A lysine near the C-terminus marked out the binding site on the target, the oligosaccharide biosynthesis protein Alg14 from Bacteroidales (possibly a single domain of it). Its side chain offered both a charge and a packing surface, and its backbone was open to hydrogen bonding.

Target sequence: MGKIKILAIASSGGHWIQLLRLLPAFDGQDLVFVSTHKGNQAQAEGHKFYAVTDATRWEKLKLIKMAFEVRRIISNENPDVIISTGAAPGLMAIIWGWLRRKKTIWIDSIANVDRISMSGRIAKPFSRLHLTQWDHLADNKSTFYKGTVIS

Starting binder, 91 residues: MTIEELFEAFFKFVAKHMLKYVRDFLFTKSEEDQKKLEKLYKKENEEFRKKEKELIKLLKESGYEEFKRELEEIQKEGGDDDDDDFRRFLR

The predicted pose of the binder on its target:
């Protein structure tokens, strides 16, 4: 298989930890990490890393800034694949990536036991692959269950 | 087999299936390739689901309450802003 460039993006915290658990799937590929906390770079294992503006959903100006930062990173890195475990920065990357005809992968957080997250529901039409980590949440038509990254 | 070994085996098993599928998906080049991948995985998905059920049954027989607690802790780990979110912002 040929080498591809992957942009892996998530909010800091639990979303980021779950993104890191996907590392074995990226083995041997060019990998760029994006999160909302500079300290997460220590866990990026020497791969290129960007920190984007952290913002709550109520901080409209910071969300706009975050969206432009994410757009800039995607434009500059020109990845083949964009993958996210959540939340706002992941959603922004999936939407922009879809507009740029990138392969987009959404993996909804393990915390979303009862229903797909809001970000995940919005990301669905922009996701080439849309996964949940809970079998009962998958319809196996547009959102699939293929297991869970635990640990 | 200890309960701890059974938990580890279960967690490795469900993670391995997802990681393998995601990795194979990374290299699909078209929607046609994606459809072929899904057909190829049909048997593997069925075998995965059967084995998953067997392991869950063994966990229930061996110490379900501890398994339940471990699962709840894992769910909490991922749950910062999971539900809330953009609906109110868009209004």
């Amino acid at each position: 298989m040929g080498k591809i460039k992957i942009l892996a993006i998530a909010s800091s915290g639990g979303h980021w930890i779950q993104l890191l658990r996907l590392l074995p799937a990226f083995d041997g590929q060019d990998l760029v990490f994006v999160s909302t906390h500079k300290g997460n770079q220590a866990q990026a294992e020497g791969h290129k890393f960007y920190a984007v503006t952290d913002a709550t959903r109520w901080e409209k100006l910071k969300l706009i800034k975050m969206a432009f930062e994410v757009r800039r990173i995607i434009s500059n890195e020109n990845p083949d694949v964009i993958i996210s475990t959540g939340a706002a920065p992941g959603l922004m990357a999936i939407i922009w990536g879809w507009l740029r005809r990138k392969k987009t992968i959404w993996i909804d957080s393990i915390a979303n036991v009862d229903r797909i997250s809001m970000s995940g529901r919005i990301a669905k039409p922009f996701s080439r692959l849309h996964l949940t980590q809970w079998d009962h949440l998958a319809d196996n038509k547009s959102t699939f269950y293929k297991g869970t990254v635990i640990s | 087999m200890t309960i701890e070994e059974l938990f580890e085996a279960f967690f490795k098993f469900v993670a391995k299936h997802m990681l393998k599928y995601v990795r194979d998906f990374l290299f699909t080049k078209s929607e046609e390739d994606q459809k072929k991948l899904e057909k190829l995985y049909k048997k593997e998905n069925e075998e995965f689901r059967k084995k998953e059920k067997e392991l869950i049954k063994l966990l229930k027989e061996s110490g379900y309450e501890e398994f339940k607690r471990e699962l709840e802790e894992i769910q909490k780990e991922g749950g910062d802003d999971d539900d809330d979110d953009f609906r109110r912002f868009l209004r």

All structures and changes in binding came from a computational model of the interface, not from measurement. The first of the binder's four helices ran from the target's C-terminal loop, which carried that lysine, Lys146, to a hydrophobic patch around target Ile4 and Ile6. Each variant was built on, and compared with, the best design so far, called the incumbent.

## Variant 1

In F11M+D24I+E52F+F86Y, binder Phe11 had rested on target Ile150, Glu52 had hydrogen-bonded to target Tyr145, and Phe86 had lain against target Ala88 and Met118; Asp24 had no regular partner. The predicted effect was to reduce binding greatly. The variant could not be placed reliably on the target, leaving the cause unresolved.

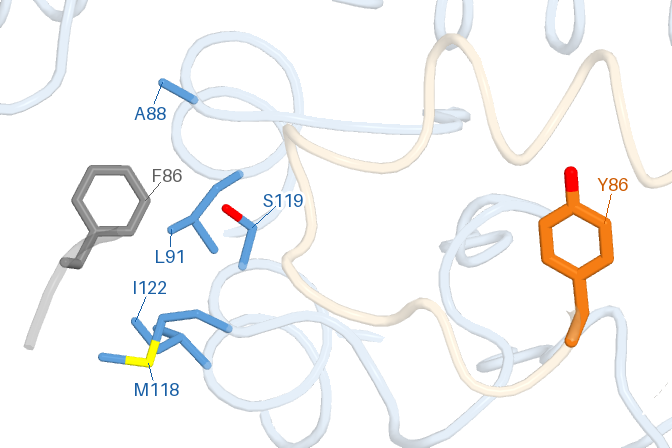
F86Y near target Ala88 and Met118, overlaid on the earlier pose, with the old side chain gray, the new one orange and target residues blue. In every panel, a dashed line is a polar contact in that particular model; the description keeps to bonds found in a majority of the models.

## Variant 2

L19Y+V22E+T28E+F89W altered binder Leu19, which touched target Leu22, Pro24 and Val149; Val22, on target Ala25; Thr28, hydrogen-bonded to target Lys103; and the unengaged Phe89. The modelled interface was far worse than the incumbent's. No dependable pose emerged; added bulk and charge against a nonpolar surface may have contributed.

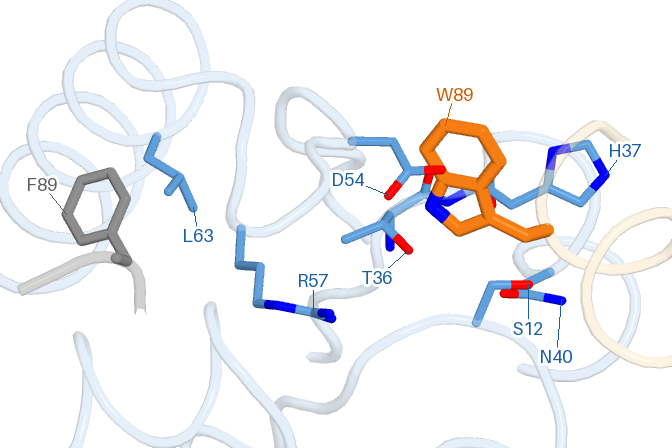
F89W overlaid on the earlier pose, near target His37, Arg57 and Leu63.

## Variant 3

E38T+D84H replaced two binder carboxylates, salt-bridged to target Lys146 and Arg57 respectively. For this binder, the pair was predicted to hinder binding. Thr38 kept no contact, His84 only grazed target Arg57, and the binder shifted, losing its bonds from Val14, Gln34 and Glu77. Losing several polar links together plausibly explained the decline.

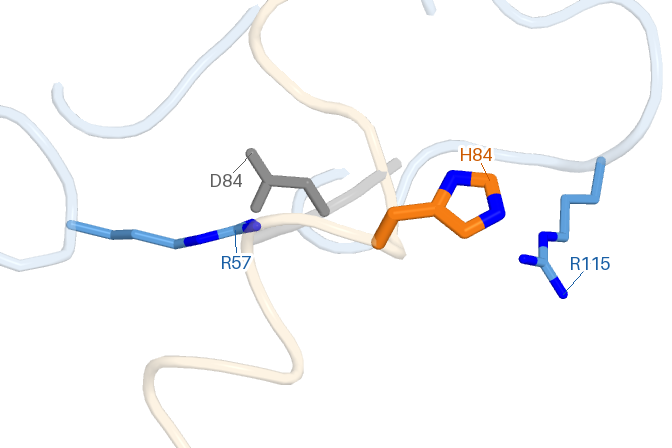
D84H with target Arg57 and Arg115.

## Variant 4

Before R23M+F27R+F48Y+R88M, binder Arg23 bonded to the backbone of target Ala25 and Asp27, Phe27 covered target Met1, Ile4 and Gln29, and Phe48 met target Tyr145 and Gly147; Arg88 was free. The computed verdict was greatly weakened binding. The binding mode became uncertain, perhaps because methionine could not supply arginine's hydrogen bonds, or because charge replaced a packed ring.

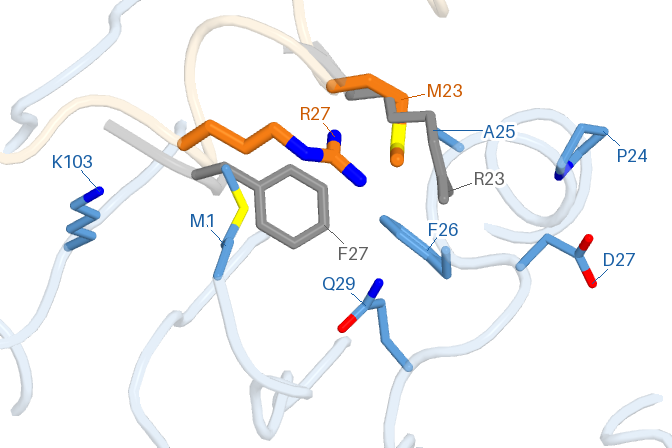
R23M+F27R with target Met1, Ala25, Asp27 and Gln29.

## Variant 5

M18A+L19S+R23H+F86Y revisited binder Leu19, Arg23 and Phe86, and added Met18, which nestled among target Ile107, Gln133 and Gly147 to Val149 while bonding to Lys146 backbone to backbone. The substitutions were expected to reduce binding sharply. No convincing complex formed in the model. Shortening two adjacent hydrophobic side chains probably left little to bury.

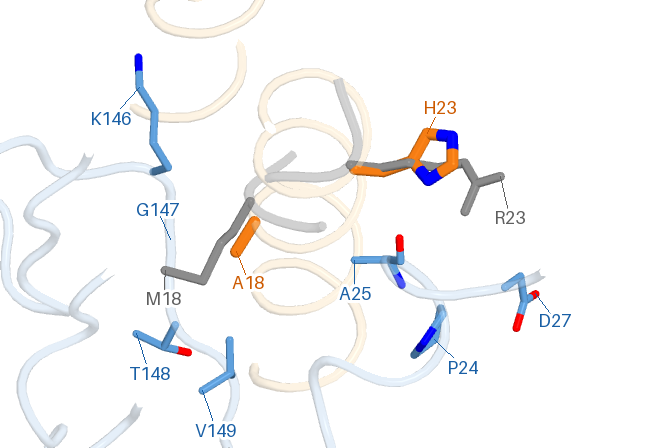
M18A+R23H with target Ala25, Asp27 and Lys146 to Val149.

## Variant 6

Y21F+V22S+R23E+E31Y changed binder Tyr21, which leaned on target Leu129 and Lys146, the Val22 and Arg23 pair over target Ala25, and Glu31, which skimmed target Arg128. The predicted interface was much poorer than the incumbent's, with no trustworthy placement. One possible reason was that glutamate cannot donate hydrogen bonds to backbone carbonyls as arginine can.

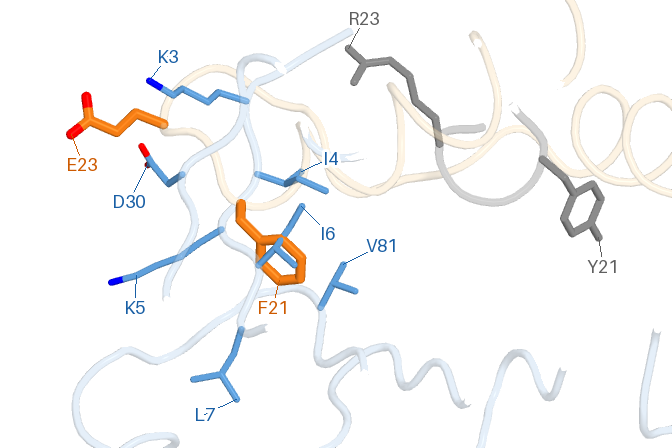
Y21F+R23E overlaid on the earlier pose, near target Ile4, Ile6 and Val81.

## Variant 7

M18F+D82E+D85S+R87K combined a change at the enclosed binder Met18 with three peripheral ones: Asp82 had brushed target Asn112 and Met118, Asp85 had brushed target Arg57, and Arg87 had faced the like charges of target Arg115 and Arg121. The set was predicted to hinder binding severely. Phe18 reached target Leu22 and Leu131, but the backbone bonds from binder residues 14, 15 and 18 disappeared. The rigid ring may have wedged the helix away from the target loop.

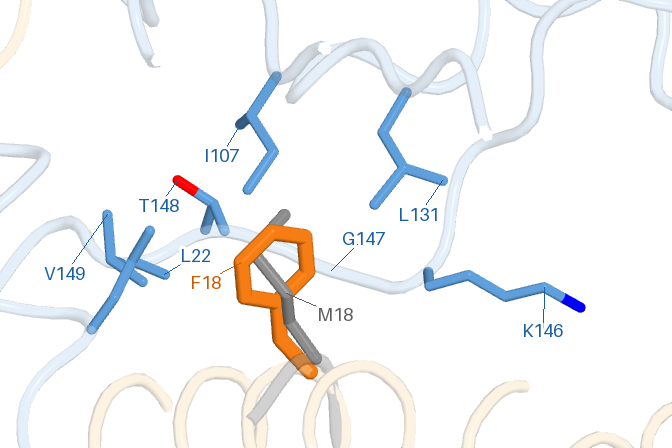
M18F with target Leu22, Ile107, Leu131 and Lys146 to Val149.

## Variant 8

In L26Y+T28Y+R49H+G78S, binder Leu26 had sat on target Ile4, Ile6 and Val81 and, like Thr28, bonded to target Lys103. Arg49 had paired with target Asp135, and Gly78 had bonded to target Ser109. Binding was computed to be much weakened, and no pose was well supported. Tyrosine may have fitted the aliphatic patch poorly, though this was not isolated.

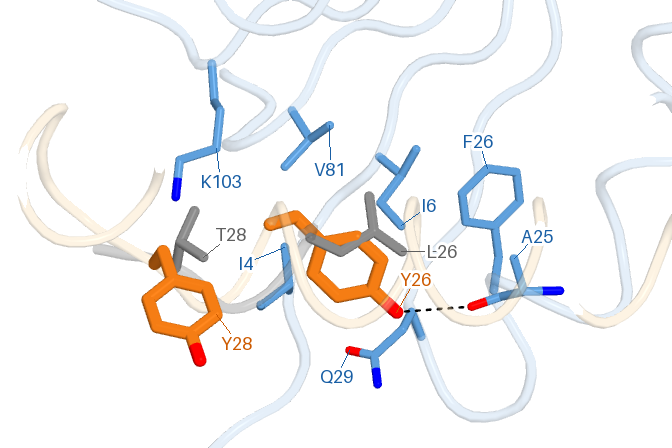
L26Y+T28Y with target Ile4, Ile6, Val81 and Lys103.

## Variant 9

M18R+R23Y exchanged the binder methionine lying against target Ile107 and the arginine bonded to the target backbone at Ala25 and Asp27. The predicted effect was a large reduction in binding. The model settled on no clear arrangement. Burying a charge, forfeiting those bonds, or both could have been responsible.

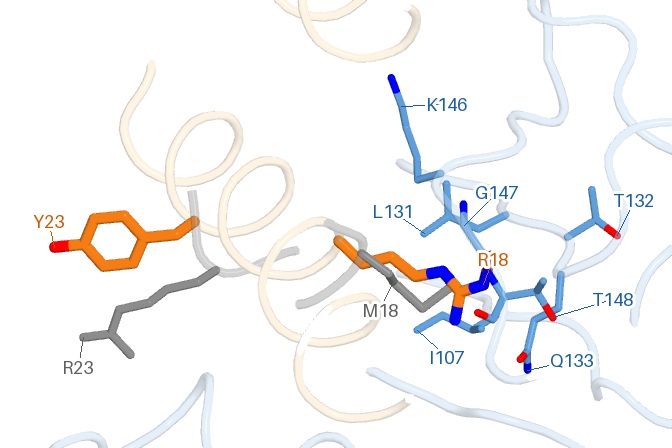
M18R+R23Y with target Ile107, Leu131, Gln133 and Lys146.

## Variant 10

A15L+E77S involved binder Ala15, backbone-bonded to target Thr148, and Glu77, salt-bridged to target Arg21. The modelled interface was worse than the incumbent's. Leu15 contacted target Val149, which binder Leu19 relinquished, and Ser77 made a backbone bond to target Gly14. The new packing seemingly just replaced the old, while both original polar links were lost.

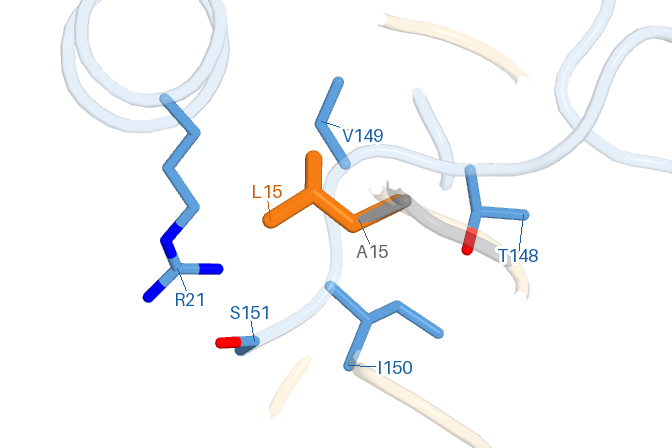
A15L with target Arg21, Thr148 and Val149.

## Variant 11

F11N+I74K replaced two hydrophobic binder residues on target Ile150, the second also touching target Ile110. The pair was predicted to help binding, and this variant became the incumbent. Asn11 stayed against target Ile150, Lys74 had no lasting partner, and binder Ala15 gained target Val149. Binder His17 lost its bond to target Lys146, and Gln75 left target Val113 and Trp134. These contacts did not readily explain the gain.

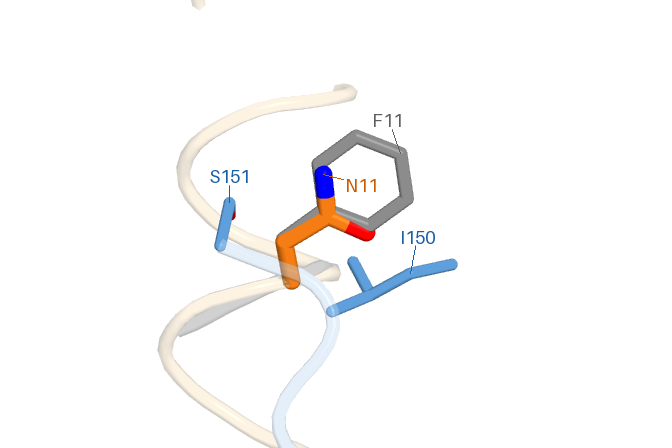
F11N with target Ile150 and Ser151.

## Variant 12

A15Y+L19W+Y21D+L26M lay entirely in the binder's first helix, whose original residues touched target Thr148 and Val149, Leu22 and Pro24, Leu129 and Lys146, and the Ile4 patch, respectively. The computed verdict was greatly weakened binding. The variant found no reliable position; reshaping four packed residues at once may have spoiled the helix's fit.

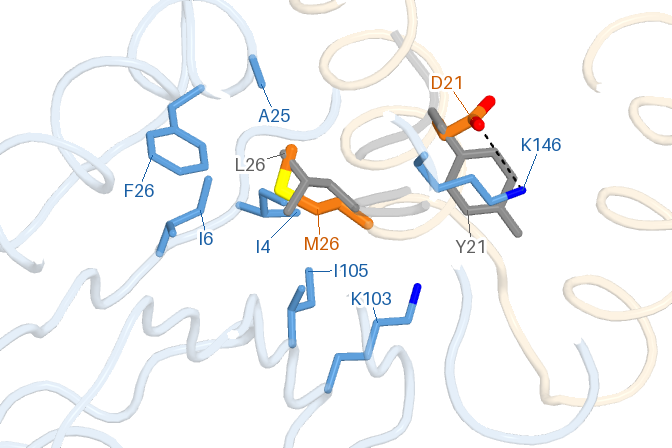
L26M+Y21D with target Ile4, Ile6, Ile105 and Lys146.

## Variant 13

A15I+F25L+F27H+F86M changed binder Ala15, beside target Thr148 and Val149; Phe25, spread over target Lys103, Ile105, Arg128 and Leu129; Phe27, on target Met1 and Ile4; and the now disengaged Phe86. The expected effect was a steep fall in binding. The pose was indeterminate, possibly because smaller side chains covered less hydrophobic surface than the phenylalanines had.

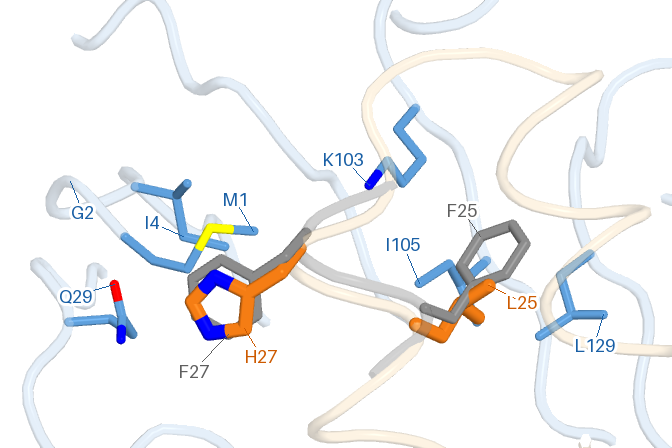
F25L+F27H with target Met1, Ile4, Lys103 and Ile105.

## Variant 14

H17Y+M18E+L26E+E38V altered three binder partners of target Lys146 (His17, Met18 and Glu38), together with Leu26 on the Ile4 patch. The predicted interface was far inferior to the incumbent's, and no credible pose remained. Two carboxylates in nonpolar surroundings would probably have been costly to strip of water.

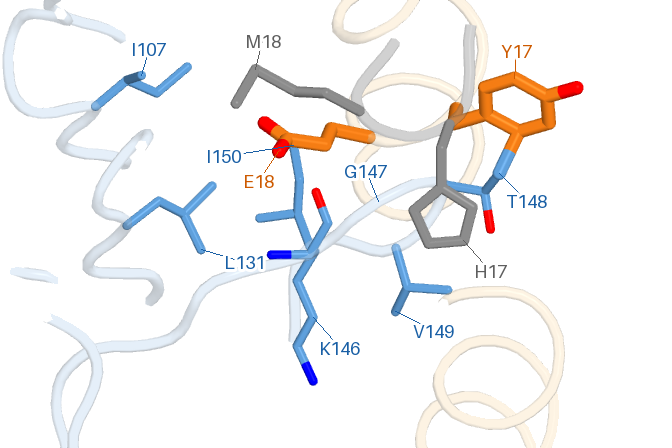
M18E+H17Y with target Ile107, Leu131 and Lys146.

## Variant 15

In F25Y+K29R+E38D+D85H, binder Phe25 had covered target Ile105 and Leu129, and Glu38 had met target Phe144 and Lys146; Lys29 and Asp85 were unengaged. The combination was predicted to be essentially neutral, and the incumbent stood. Tyr25 kept most of the packing and bonded to the backbone of target Arg128, while Asp38 lost its partners. Either the changes offset each other or the salt bridge mattered little.

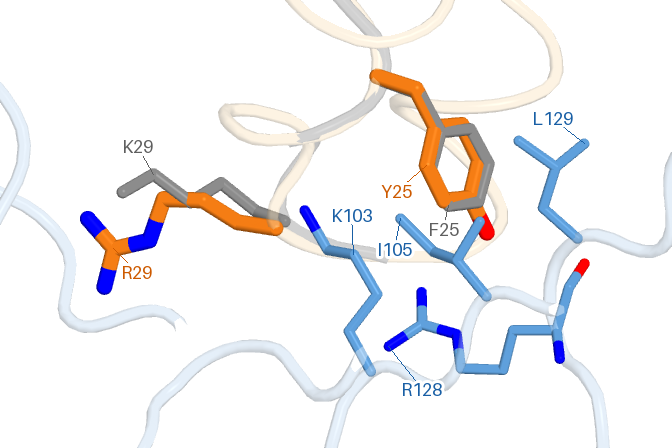
F25Y+K29R with target Lys103, Ile105, Arg128 and Leu129.

## Variant 16

V14R+A15Y+E70L+G78Y enlarged binder Val14, only lightly touching target Lys146 to Thr148, and Ala15, on target Thr148 and Val149; Glu70 and Gly78 had no persistent contact. Binding was computed to improve, making this the new incumbent.

The pose shifted, and binder Arg14 settled on target Thr148 while Leu70 remained free. Binder Tyr15 met target Arg21, Val149 and Ser151 and bonded to the Arg21 backbone. Binder Tyr78 lay against target Ile17, Gln18, Arg21 and Ile150, with a backbone bond to Gln18. The two rings probably filled unused space around that arginine, although neither was tested alone, and A15Y had also appeared in the much weaker prediction for variant 12.

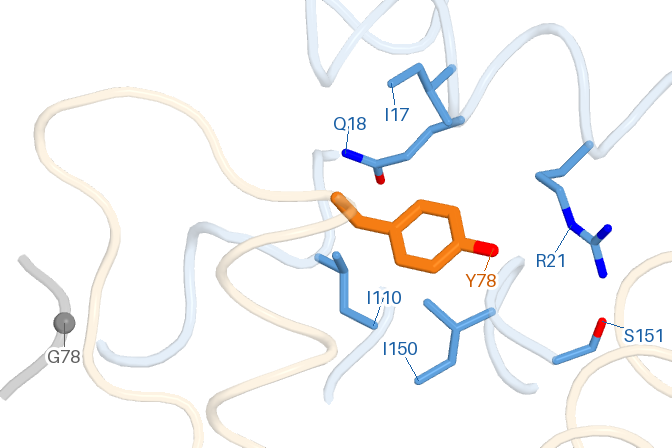
G78Y with target Ile17, Gln18, Arg21 and Ile150, the old binder overlaid on the new pose.

## Variant 17

F27Q+E38D+E52M+F89L replaced binder Phe27, on target Met1, Ile4 and Gln29; Glu38, paired with target Lys146; Glu52, bonded to target Tyr145 but near the like charge of Asp135; and the free Phe89. The predicted effect was reduced binding. Gln27 and Met52 kept only glancing contacts, Asp38 none, and binder Arg23 lost both backbone bonds. Since E38D had been tolerated in variant 15, the losses around residues 27 and 52 were likelier causes.

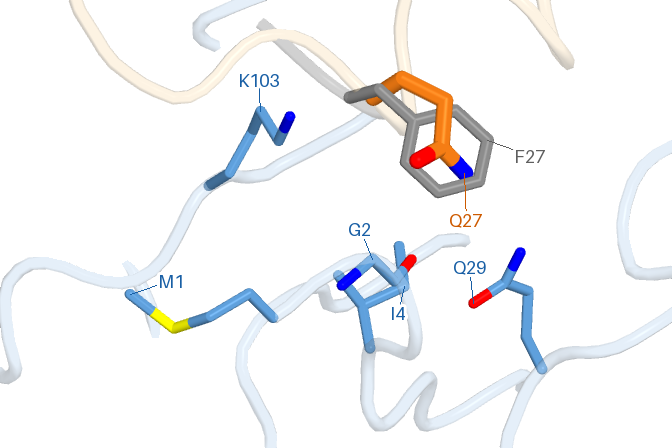
F27Q with target Met1, Ile4 and Gln29.

## Variant 18

R14Y+F48H+D83N+F89L changed binder Arg14, on target Thr148, and Phe48, across target Tyr145 to Gly147, along with two unengaged residues. The modelled interface was far worse than the incumbent's. Tyr14 moved onto target Tyr145 and Gly147, His48 made no stable contact, and binder Arg49 lost its salt bridge to target Asp135. The second helix had apparently loosened its hold.

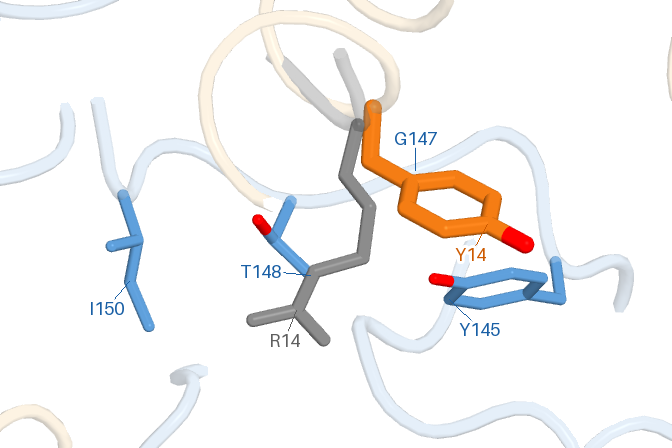
R14Y with target Tyr145, Gly147 and Thr148.

## The resulting design

The best design was variant 16, carrying F11N+V14R+A15Y+E70L+I74K+G78Y. Its interface was confidently modelled and predicted to be far better than the starting one.

Final sequence: MTIEELFEAFNKFRYKHMLKYVRDFLFTKSEEDQKKLEKLYKKENEEFRKKEKELIKLLKESGYEEFKRLLEEKQKEYGDDDDDDFRRFLR

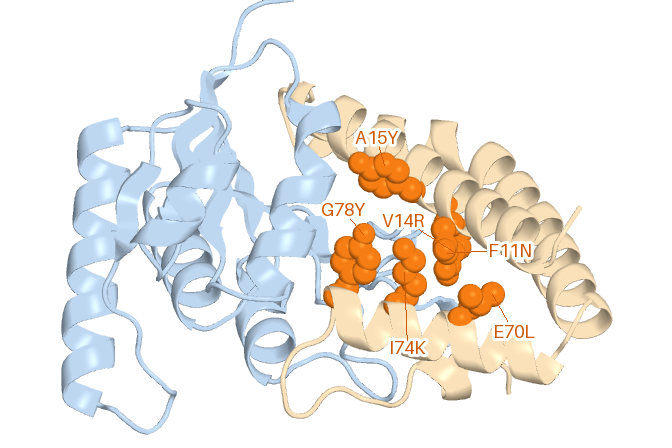
The whole final complex, with the target pale blue, the binder pale orange and side chains that differ from the start as orange spheres.

The predictions favored a hydrophobic face on the binder's first helix: a flexible methionine at 18 against the target's C-terminal loop, leucines at 19 and 26, and aromatic rings at 21, 25 and 27, with tyrosine tolerated at 25. Binder Arg23 and Thr28 added hydrogen bonds to the target backbone near Ala25 and to target Lys103. In the second helix, the models favored Phe48 against target Tyr145 to Gly147, supported by Arg49 and Glu52, whereas Glu38 appeared less essential. Around target Arg21 and the C-terminus, they favored tyrosines at binder positions 15 and 78, accompanied by Asn11, Arg14 and Lys74, the last of which finally reached target Ile150 and Ser151.

The predictions argued against charge at binder positions 18, 26 and 27, against replacing Met18 with either a ring or a small residue, and against giving up Arg23 or Phe48. Because substitutions always came in groups, these preferences remained inferences about combinations rather than effects of single residues.